# Editing a minibinder against an SRPBCC family protein

The target is an SRPBCC family protein from a Bacteroidota bacterium.

Target sequence: MRNLAEETILLPISIKKVYSLLSNLKNYKKLLKKHTKEWKFDGDVCSFIYDGSTFTQLKMYENKLNEKIVVGTFGNNSVDFDMELLFFDLGKEGTNFKMIIKADMNPIMASMASSAMEELQKHFIQGLKKELGLPSEEEKK

Starting minibinder: NPQERRIAEIERMLKALLKLYFSLNYQAKVTAQEIREGGGRGREELERILRILKRQMEIPFERMIELKIELEELKRQ

Here is the predicted structure of the unmutated complex.
Amino acid sequence: MRNLAEETILLPISIKKVYSLLSNLKNYKKLLKKHTKEWKFDGDVCSFIYDGSTFTQLKMYENKLNEKIVVGTFGNNSVDFDMELLFFDLGKEGTNFKMIIKADMNPIMASMASSAMEELQKHFIQGLKKELGLPSEEEKK
Amino acid sequence: NPQERRIAEIERMLKALLKLYFSLNYQAKVTAQEIREGGGRGREELERILRILKRQMEIPFERMIELKIELEELKRQ
């Protein structure tokens, strides 16, 4: 497994709120709403179309209260990856949130895919900040 | 700035090629699973389709390599 994208951010929000939001796959639709369509949910599995054409199906594989969540692809997907979400309690300062996107790719494909995974990570974090009532990154270019 | 315009163009092309590659990869995975599960049609036909899909994936993969080289050269300037 190779790290294709990694980001650490400080969220001035309690760890309980951040974790509670991300521990429910149904909330992921809200985080990625601008970039996805055709969401379906079946128990601990969800599916959607990302960025117009990329079929993605996810399952929550690990869920450690206020510590760690692992969500990864399930079944057949256009690309297989895991998202590792790490939560560190900073008390009154909030939550140190770390997101790692990992995939099993050869180095050449990893180089090609890293920009796309960084973009997915950016969209996810922007959606997360918005759902928490925080300022998100500017979208102009 | 023509250099910045070409860089942006290459990045758009790389994104499109990656999408194509992953779309073909999805189709290949579905076909491979049908082979393992005994498929509705003959196994030989499914294996032929899988070979075609894998060959088609080489086209965007090779093109992405060419564009990545050009992009790195432009960014060196």
């Amino acid at each position: 497994m190779r790290n294709l994208a990694e980001e650490t951010i400080l969220l001035p929000i309690s760890i309980k709120k951040v974790y509670s939001l991300l521990s429910n796959l149904k909330n992921y639709k809200k985080l990625l709403k601008k970039h996805t369509k055709e969401w379906k949910f079946d128990g601990d599995v969800c599916s959607f179309i990302y960025d117009g054409s990329t079929f993605t199906q996810l399952k929550m594989y690990e869920n450690k209260l206020n510590e760690k969540i692992v969500v990864g692809t399930f079944g057949n997907n256009s690309v297989d990856f895991d998202m590792e979400l790490l939560f560190f309690d900073l008390g009154k300062e909030g939550t140190n949130f770390k997101m790692i996107i990992k995939a099993d790719m050869n180095p050449i494909m990893a180089s090609m895919a890293s920009s796309a995974m960084e973009e997915l990570q950016k969209h996810f974090i922007q959606g997360l900040k918005k759902e928490l009532g925080l300022p998100s990154e500017e979208e102009k270019k | 700035n023509p250099q910045e315009r070409r860089i942006a163009e290459i990045e758009r092309m790389l994104k499109a090629l990656l999408k194509l590659y992953f779309s073909l990869n999805y189709q290949a995975k579905v076909t491979a699973q049908e082979i393992r599960e005994g498929g509705g049609r003959g196994r030989e036909e499914l294996e032929r389709i899988l070979r075609i899909l894998k060959r088609q994936m080489e086209i965007p993969f090779e093109r992405m390599i060419e564009l990545k080289i050009e992009l790195e050269e432009l960014k060196r300037q």

All structures and binding effects described here are computed predictions, not measurements.

## Round 1: Glu62→Met/Lys68→Phe

What is the expected effect of Glu62→Met/Lys68→Phe on binding?

Result: It is expected to diminish binding, so the starting design remains the parent sequence.

Both positions lie on the binder's second helix. Glu62 has no stable contact with the target, while Lys68 rests against target Met112. The variant cannot be placed reliably on the target, leaving no contacts to explain the loss.

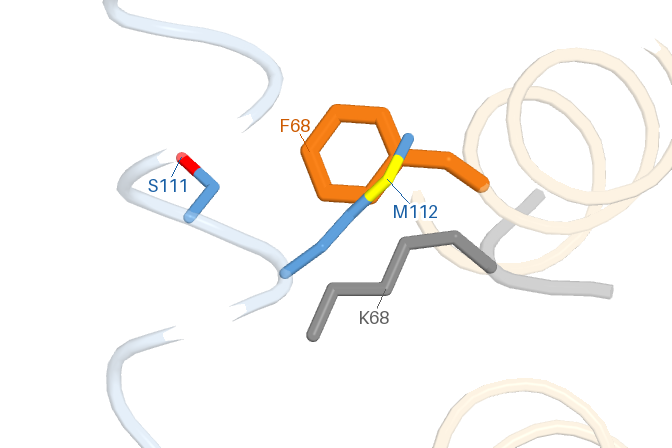
Lys68→Phe beside target Ser111 and Met112, with the old side chain in gray, the new one in orange and target residues in blue. Dashes in these pictures mark polar contacts in a single prediction; the text counts only contacts that most of the models share.

## Round 2: Tyr21→Leu/Phe22→Ile

Is Tyr21→Leu/Phe22→Ile worth making?

Result: Probably not; binding is predicted to fall sharply.

On the binder's first helix, both rings touch target Met109, and Phe22 also meets target Ser78 and Val79. The variant has no dependable bound model. Its smaller side chains may be unable to cover this surface.

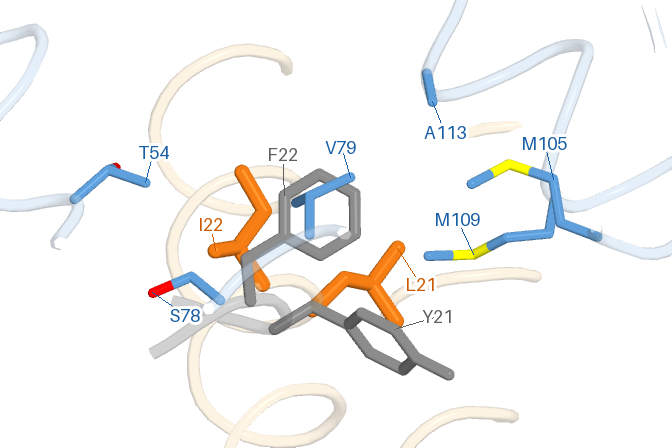
Tyr21→Leu/Phe22→Ile near target Ser78, Val79 and Met109.

## Round 3: Lys19→His/Tyr26→Asp

Should we expect Lys19→His/Tyr26→Asp to leave binding intact, or change it?

Result: The prediction is a change, much for the worse.

On the first helix, Lys19 forms a salt bridge with target Asp51 and a hydrogen bond to its backbone. Tyr26 lies against target Phe55 and the Asn76–Ser78 loop. The variant's placement is uncertain, plausibly because histidine is shorter than lysine and mostly neutral, while aspartate offers no ring.

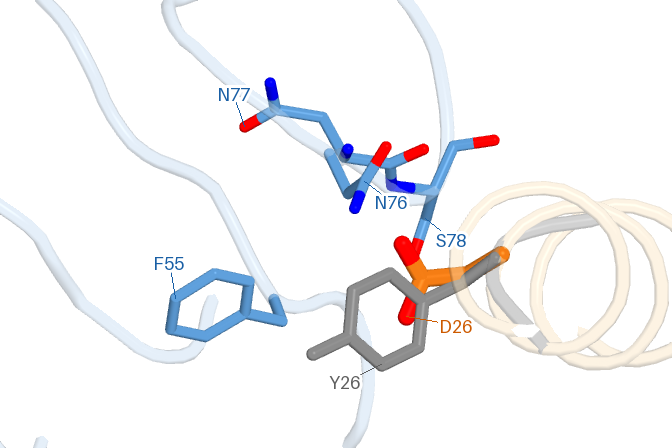
Tyr26→Asp, overlaid on the parent's pose, with target Phe55 and Asn76–Ser78.

## Round 4: Phe22→Trp/Lys68→Phe

Would the Phe22→Trp/Lys68→Phe variant outcompete the parent sequence for the target?

Result: Yes, it is predicted to. It becomes the new parent sequence.

Trp22 keeps the contacts with target Ser78 and Val79, gains a backbone hydrogen bond to Ser78, and trades Met109 for Ala113, Ala116 and Met117. Phe68 touches target Ser111 as well as Met112. Elsewhere, binder Leu18 loses target Met112, and binder Phe61 and Ile65 lose target Ile108.

The rings probably cover the target's largely nonpolar helical surface more fully. Neither edit is tested alone, and Phe68 also appears in the weaker variant of round 1, so the gain belongs to the pair.

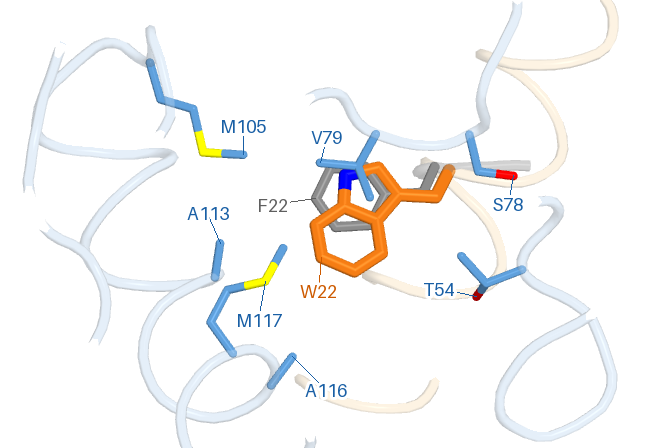
Phe22→Trp among target Ser78, Val79, Ala113, Ala116 and Met117.

## Round 5: Leu18→Tyr/Tyr26→Arg

Does Leu18→Tyr/Tyr26→Arg improve binding, or is it a liability?

Result: It is predicted to be a serious liability.

Leu18, on the first helix, now touches target Ala113, and Tyr26 still lies against target Phe55 and the Asn76–Ser78 loop. No trustworthy complex emerges for the variant. Tyrosine may fit poorly at 18, and flexible, charged arginine may be a poor substitute for the ring at 26.

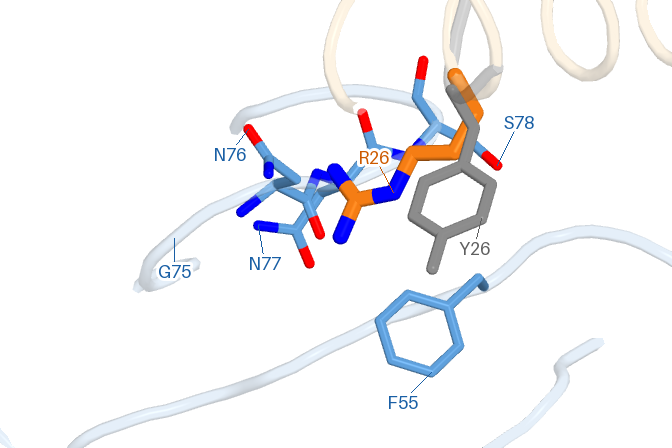
Tyr26→Arg, overlaid on the parent's pose, with target Phe55 and Asn76–Ser78.

## Round 6: Leu18→Asn/Tyr26→Lys

How is Leu18→Asn/Tyr26→Lys expected to affect binding?

Result: It is expected to diminish binding greatly.

Asparagine is close to leucine in size but brings a polar amide to the site facing target Ala113. Lysine removes the ring beside target Phe55. Either could cost nonpolar contact, though the bound structure is too uncertain to tell.

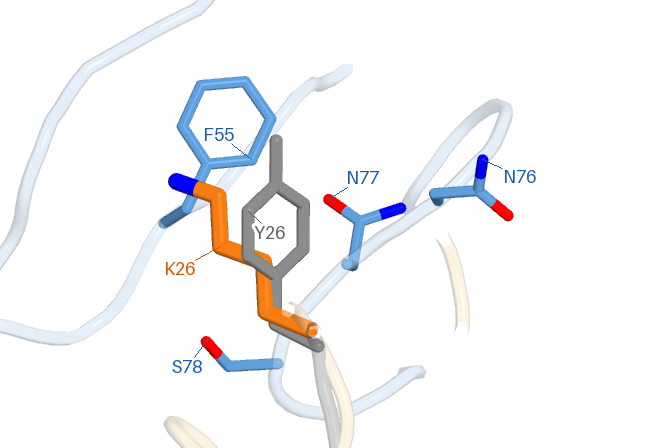
Tyr26→Lys, overlaid on the parent's pose, with target Phe55 and Asn76–Ser78.

## Round 7: Lys15→Arg/Tyr21→Val

Is it worth trying Lys15→Arg/Tyr21→Val?

Result: Probably not; a large drop in binding is predicted.

Lys15, on the first helix, forms salt bridges with target Asp51 and Glu119. Arg15 keeps the charge but loses both bridges, hydrogen-bonding to target Ser115 instead. Val21 makes no lasting contact where Tyr21 reaches target Met109. The losses suggest that shape and reach matter, even when charge is preserved.

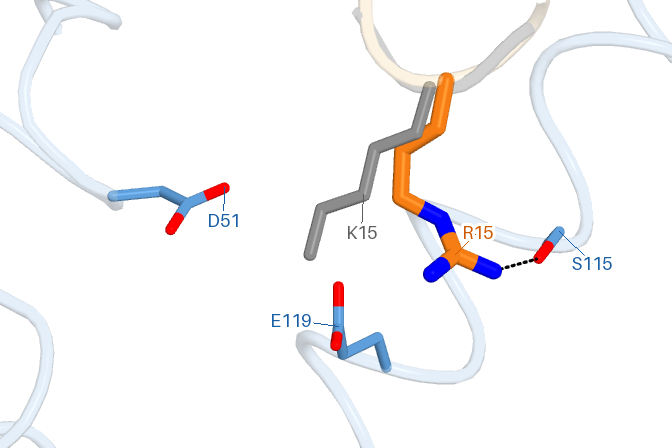
Lys15→Arg with target Asp51, Ser115 and Glu119.

## Round 8: Tyr26→Lys/Ile65→Leu

Will Tyr26→Lys/Ile65→Leu preserve binding, or alter it?

Result: It is predicted to alter it, greatly for the worse.

Ile65, on the second helix, only grazes target Met112, and leucine is a mild substitution. The variant has no reliable placement. Since Lys26 also appears in round 6, losing the ring against target Phe55 and the neighboring loop is the likelier cause.

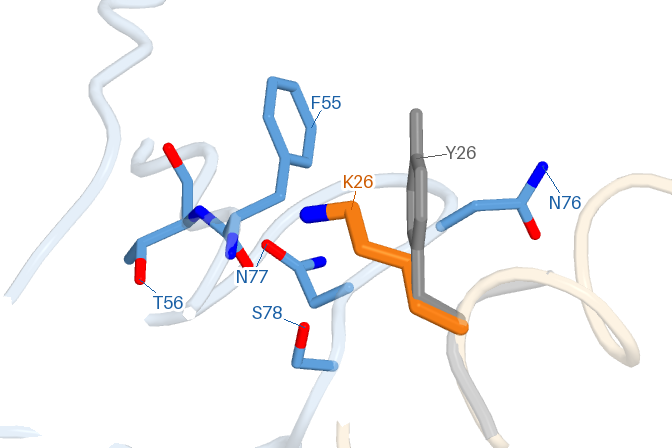
Tyr26→Lys, overlaid on the parent's pose, with target Phe55, Thr56 and Asn76–Ser78.

## Round 9: Trp22→Tyr/Tyr26→His

Would Trp22→Tyr/Tyr26→His beat the parent sequence for the target?

Result: No, it is predicted to lose by a wide margin.

Both positions keep a ring, yet the bound arrangement is unresolved. Tyrosine may not span target Val79 to Met117 as Trp22 does, and histidine offers target Phe55 a smaller, more polar face. Being aromatic is apparently not enough.

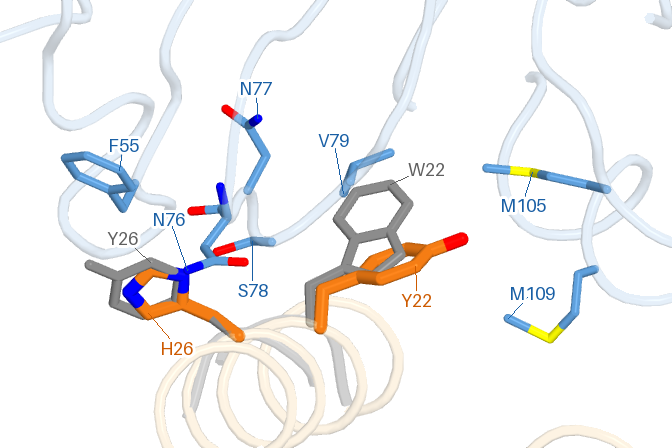
Trp22→Tyr/Tyr26→His near target Phe55, Ser78, Val79 and Met109.

## Round 10: Tyr26→Phe/Lys29→Tyr

Is Tyr26→Phe/Lys29→Tyr a help to binding, or a liability?

Result: The prediction makes it a major liability.

Lys29, on the first helix, touches target Asn76, hydrogen-bonds to the Asn77 backbone and forms a salt bridge with Asp80. Tyrosine cannot make that bridge, while Phe26 gives up only a hydroxyl. The lost charge is a plausible cause, but without a credible complex the hydroxyl cannot be dismissed.

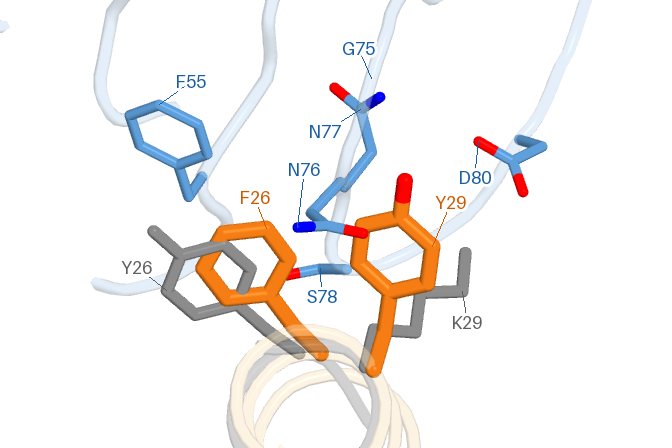
Tyr26→Phe/Lys29→Tyr, overlaid on the parent's pose, with target Phe55, Asn76, Asn77 and Asp80.

## Round 11: Leu18→Asp/Lys29→Tyr

What effect should Leu18→Asp/Lys29→Tyr have on binding?

Result: Binding is expected to weaken greatly.

Aspartate brings a negative charge to the nonpolar site by target Ala113, and Tyr29 again removes the charged partner of target Asp80. The variant cannot be positioned with certainty. Both Tyr29 variants fare badly, which suggests a role for that salt bridge without proving it.

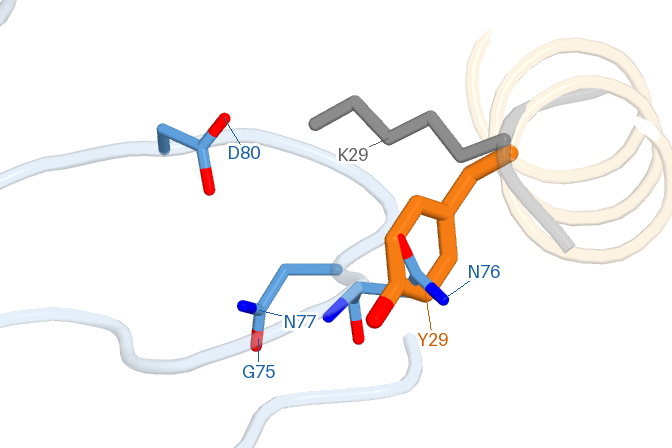
Lys29→Tyr, overlaid on the parent's pose, with target Asn76, Asn77 and Asp80.

## Round 12: Leu18→Glu/Lys19→Ile

Would Leu18→Glu/Lys19→Ile be worthwhile?

Result: Probably not; binding is predicted to fall steeply.

Glutamate replaces the leucine touching target Ala113, and isoleucine can form neither the salt bridge nor the side-chain hydrogen bond that Lys19 makes with target Asp51. No dependable complex is found. The pair probably mismatches both sites, with charge facing a nonpolar patch and hydrocarbon facing an acid.

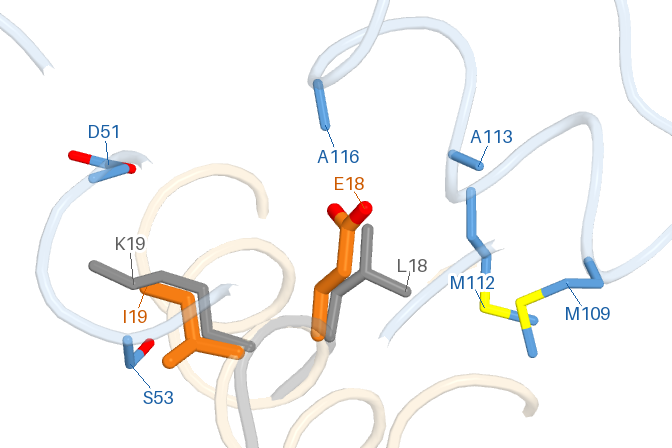
Leu18→Glu/Lys19→Ile, overlaid on the parent's pose, with target Asp51, Met112 and Ala113.

## Round 13: Lys19→Tyr/Ile65→Met

Should Lys19→Tyr/Ile65→Met leave binding as it is, or change it?

Result: It is predicted to change it for the worse.

Tyr19 rests against target Asp51 and Ala116, but loses lysine's salt bridge and hydrogen bond. Met65 reaches target Ile108, whereas Ile65 only brushes Met112. The added packing seems not to repay the lost polar interactions.

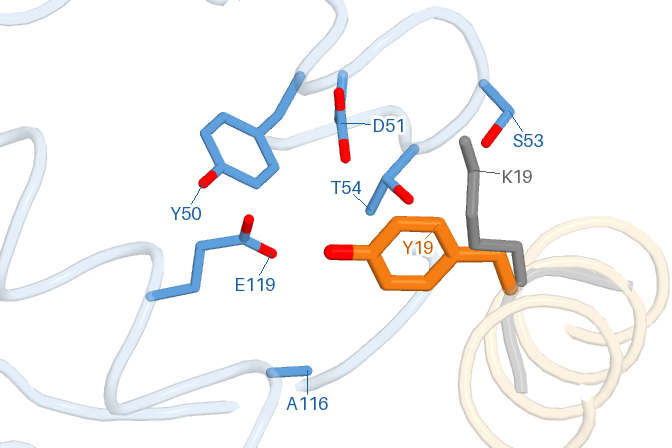
Lys19→Tyr with target Asp51, Ser53 and Ala116.

## Round 14: Lys19→Ile/Asn25→Leu

Could Lys19→Ile/Asn25→Leu outcompete the parent sequence?

Result: No, the prediction puts it far behind.

Asn25, on the first helix, hydrogen-bonds to the backbone of target Ser78, and Lys19 holds target Asp51. Neither nonpolar side chain can make those bonds. The variant's position on the target is doubtful, plausibly because two links to the target's loops go at once.

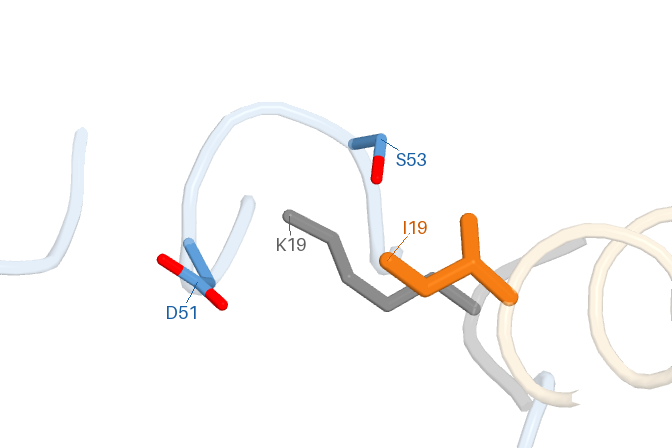
Lys19→Ile with target Asp51 and Ser53.

## Round 15: Pro60→Thr/Phe61→Trp

Does Pro60→Thr/Phe61→Trp improve binding, or hinder it?

Result: It is predicted to improve binding, and both edits enter the parent sequence.

On the second helix, Phe61 touches only target Met109, whereas Trp61 covers Ile108 too. Binder Leu18 gains target Met109 and binder Ile65 regains target Ile108, although binder Lys15 loses its bridge to target Asp51.

The larger ring probably suits this nonpolar patch. Neither Pro60 nor Thr60 holds a contact with the target, but removing proline could ease the helix, so either edit may contribute.

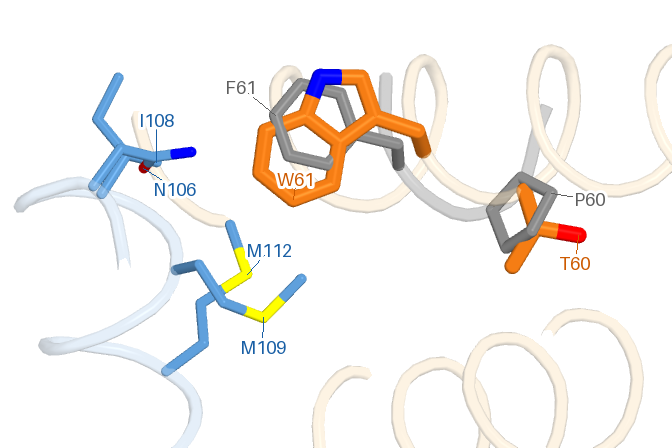
Pro60→Thr/Phe61→Trp near target Ile108, Met109 and Met112.

## Round 16: Trp22→Ile/Trp61→Leu

What is Trp22→Ile/Trp61→Leu expected to do to binding?

Result: It is expected to reduce binding sharply.

Here Trp22 contacts target Ser78, Val79, Ala113 and Ala116, while Trp61 covers target Ile108 and Met109. The variant yields no reliable bound structure. Both replacements are hydrophobic but much smaller, suggesting that one or both sites need a broad ring.

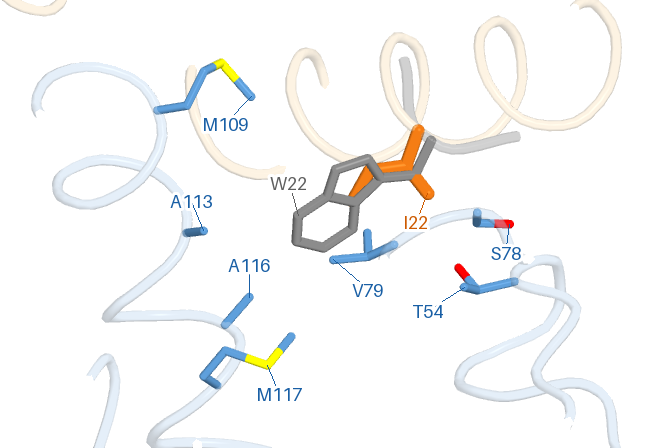
Trp22→Ile with target Ser78, Val79, Ala113 and Ala116.

## Round 17: Ser23→Gln/Lys29→Arg

Is Ser23→Gln/Lys29→Arg worth adopting?

Result: Probably not; binding is predicted to fall, and the parent sequence stays.

On the first helix, Gln23 only skims target Ser53 and Ser78, as Ser23 does. Arg29 keeps lysine's contacts with target Asn76, Asn77 and Asp80 and adds a hydrogen bond to the Gly75 backbone. These contacts do not explain the decline.

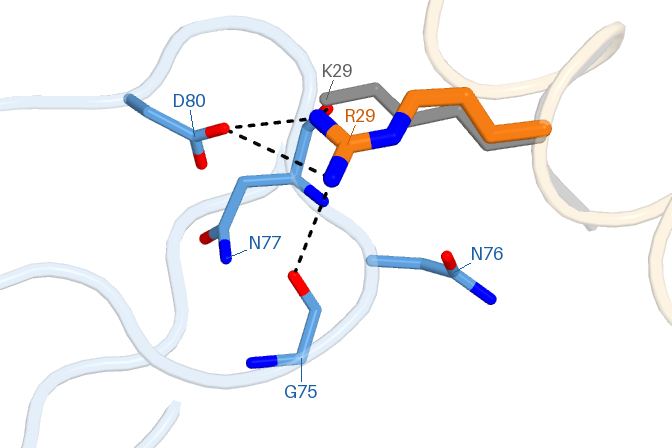
Lys29→Arg with target Gly75, Asn76, Asn77 and Asp80.

## The final design

The best design comes from round 15 and carries Phe22→Trp/Pro60→Thr/Phe61→Trp/Lys68→Phe. It is predicted to bind far better than the starting design, and its interface is modelled with confidence.

Final sequence: NPQERRIAEIERMLKALLKLYWSLNYQAKVTAQEIREGGGRGREELERILRILKRQMEITWERMIELFIELEELKRQ

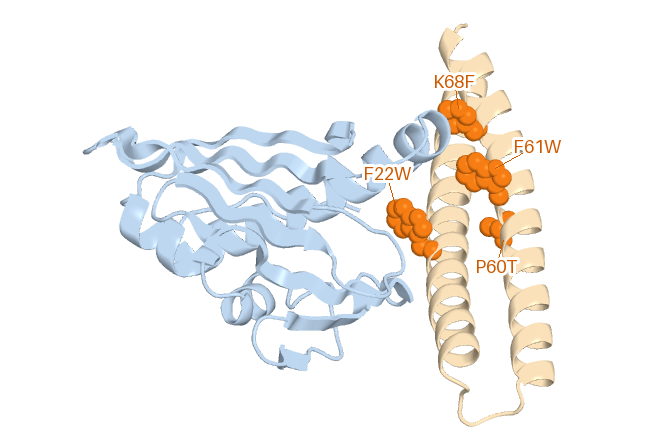
The final complex, with the target in pale blue, the binder in pale orange and side chains that differ from the start as orange spheres.

## What this target wants from a binder

Because edits come in pairs, preferences at single positions are inferences.

The predictions favor broad hydrophobic coverage of the target's helical surface. Binder Trp22 spans target Ser78, Val79, Ala113 and Ala116. Trp61 and Phe68, supported by Met64 and Ile65, cover target Ile108, Met109, Ser111 and Met112. Binder Leu18 and Tyr21 also meet target Met109.

They also favor keeping the first helix's charged and polar contacts: binder Lys15 with target Glu119, Lys19 with Asp51, Lys29 with Asp80, Asn25 with the Ser78 backbone, and Gln33 with Asn76. Binder position 26 does best as tyrosine, against target Phe55 and the Asn76–Ser78 loop.

The predictions argue against shrinking the rings at binder positions 21, 22 and 61, replacing Tyr26, putting polar or charged side chains at 18, and removing the positive charge at 19 or 29. Even arginine in place of lysine, at 15 or 29, appears only in variants predicted to bind less well.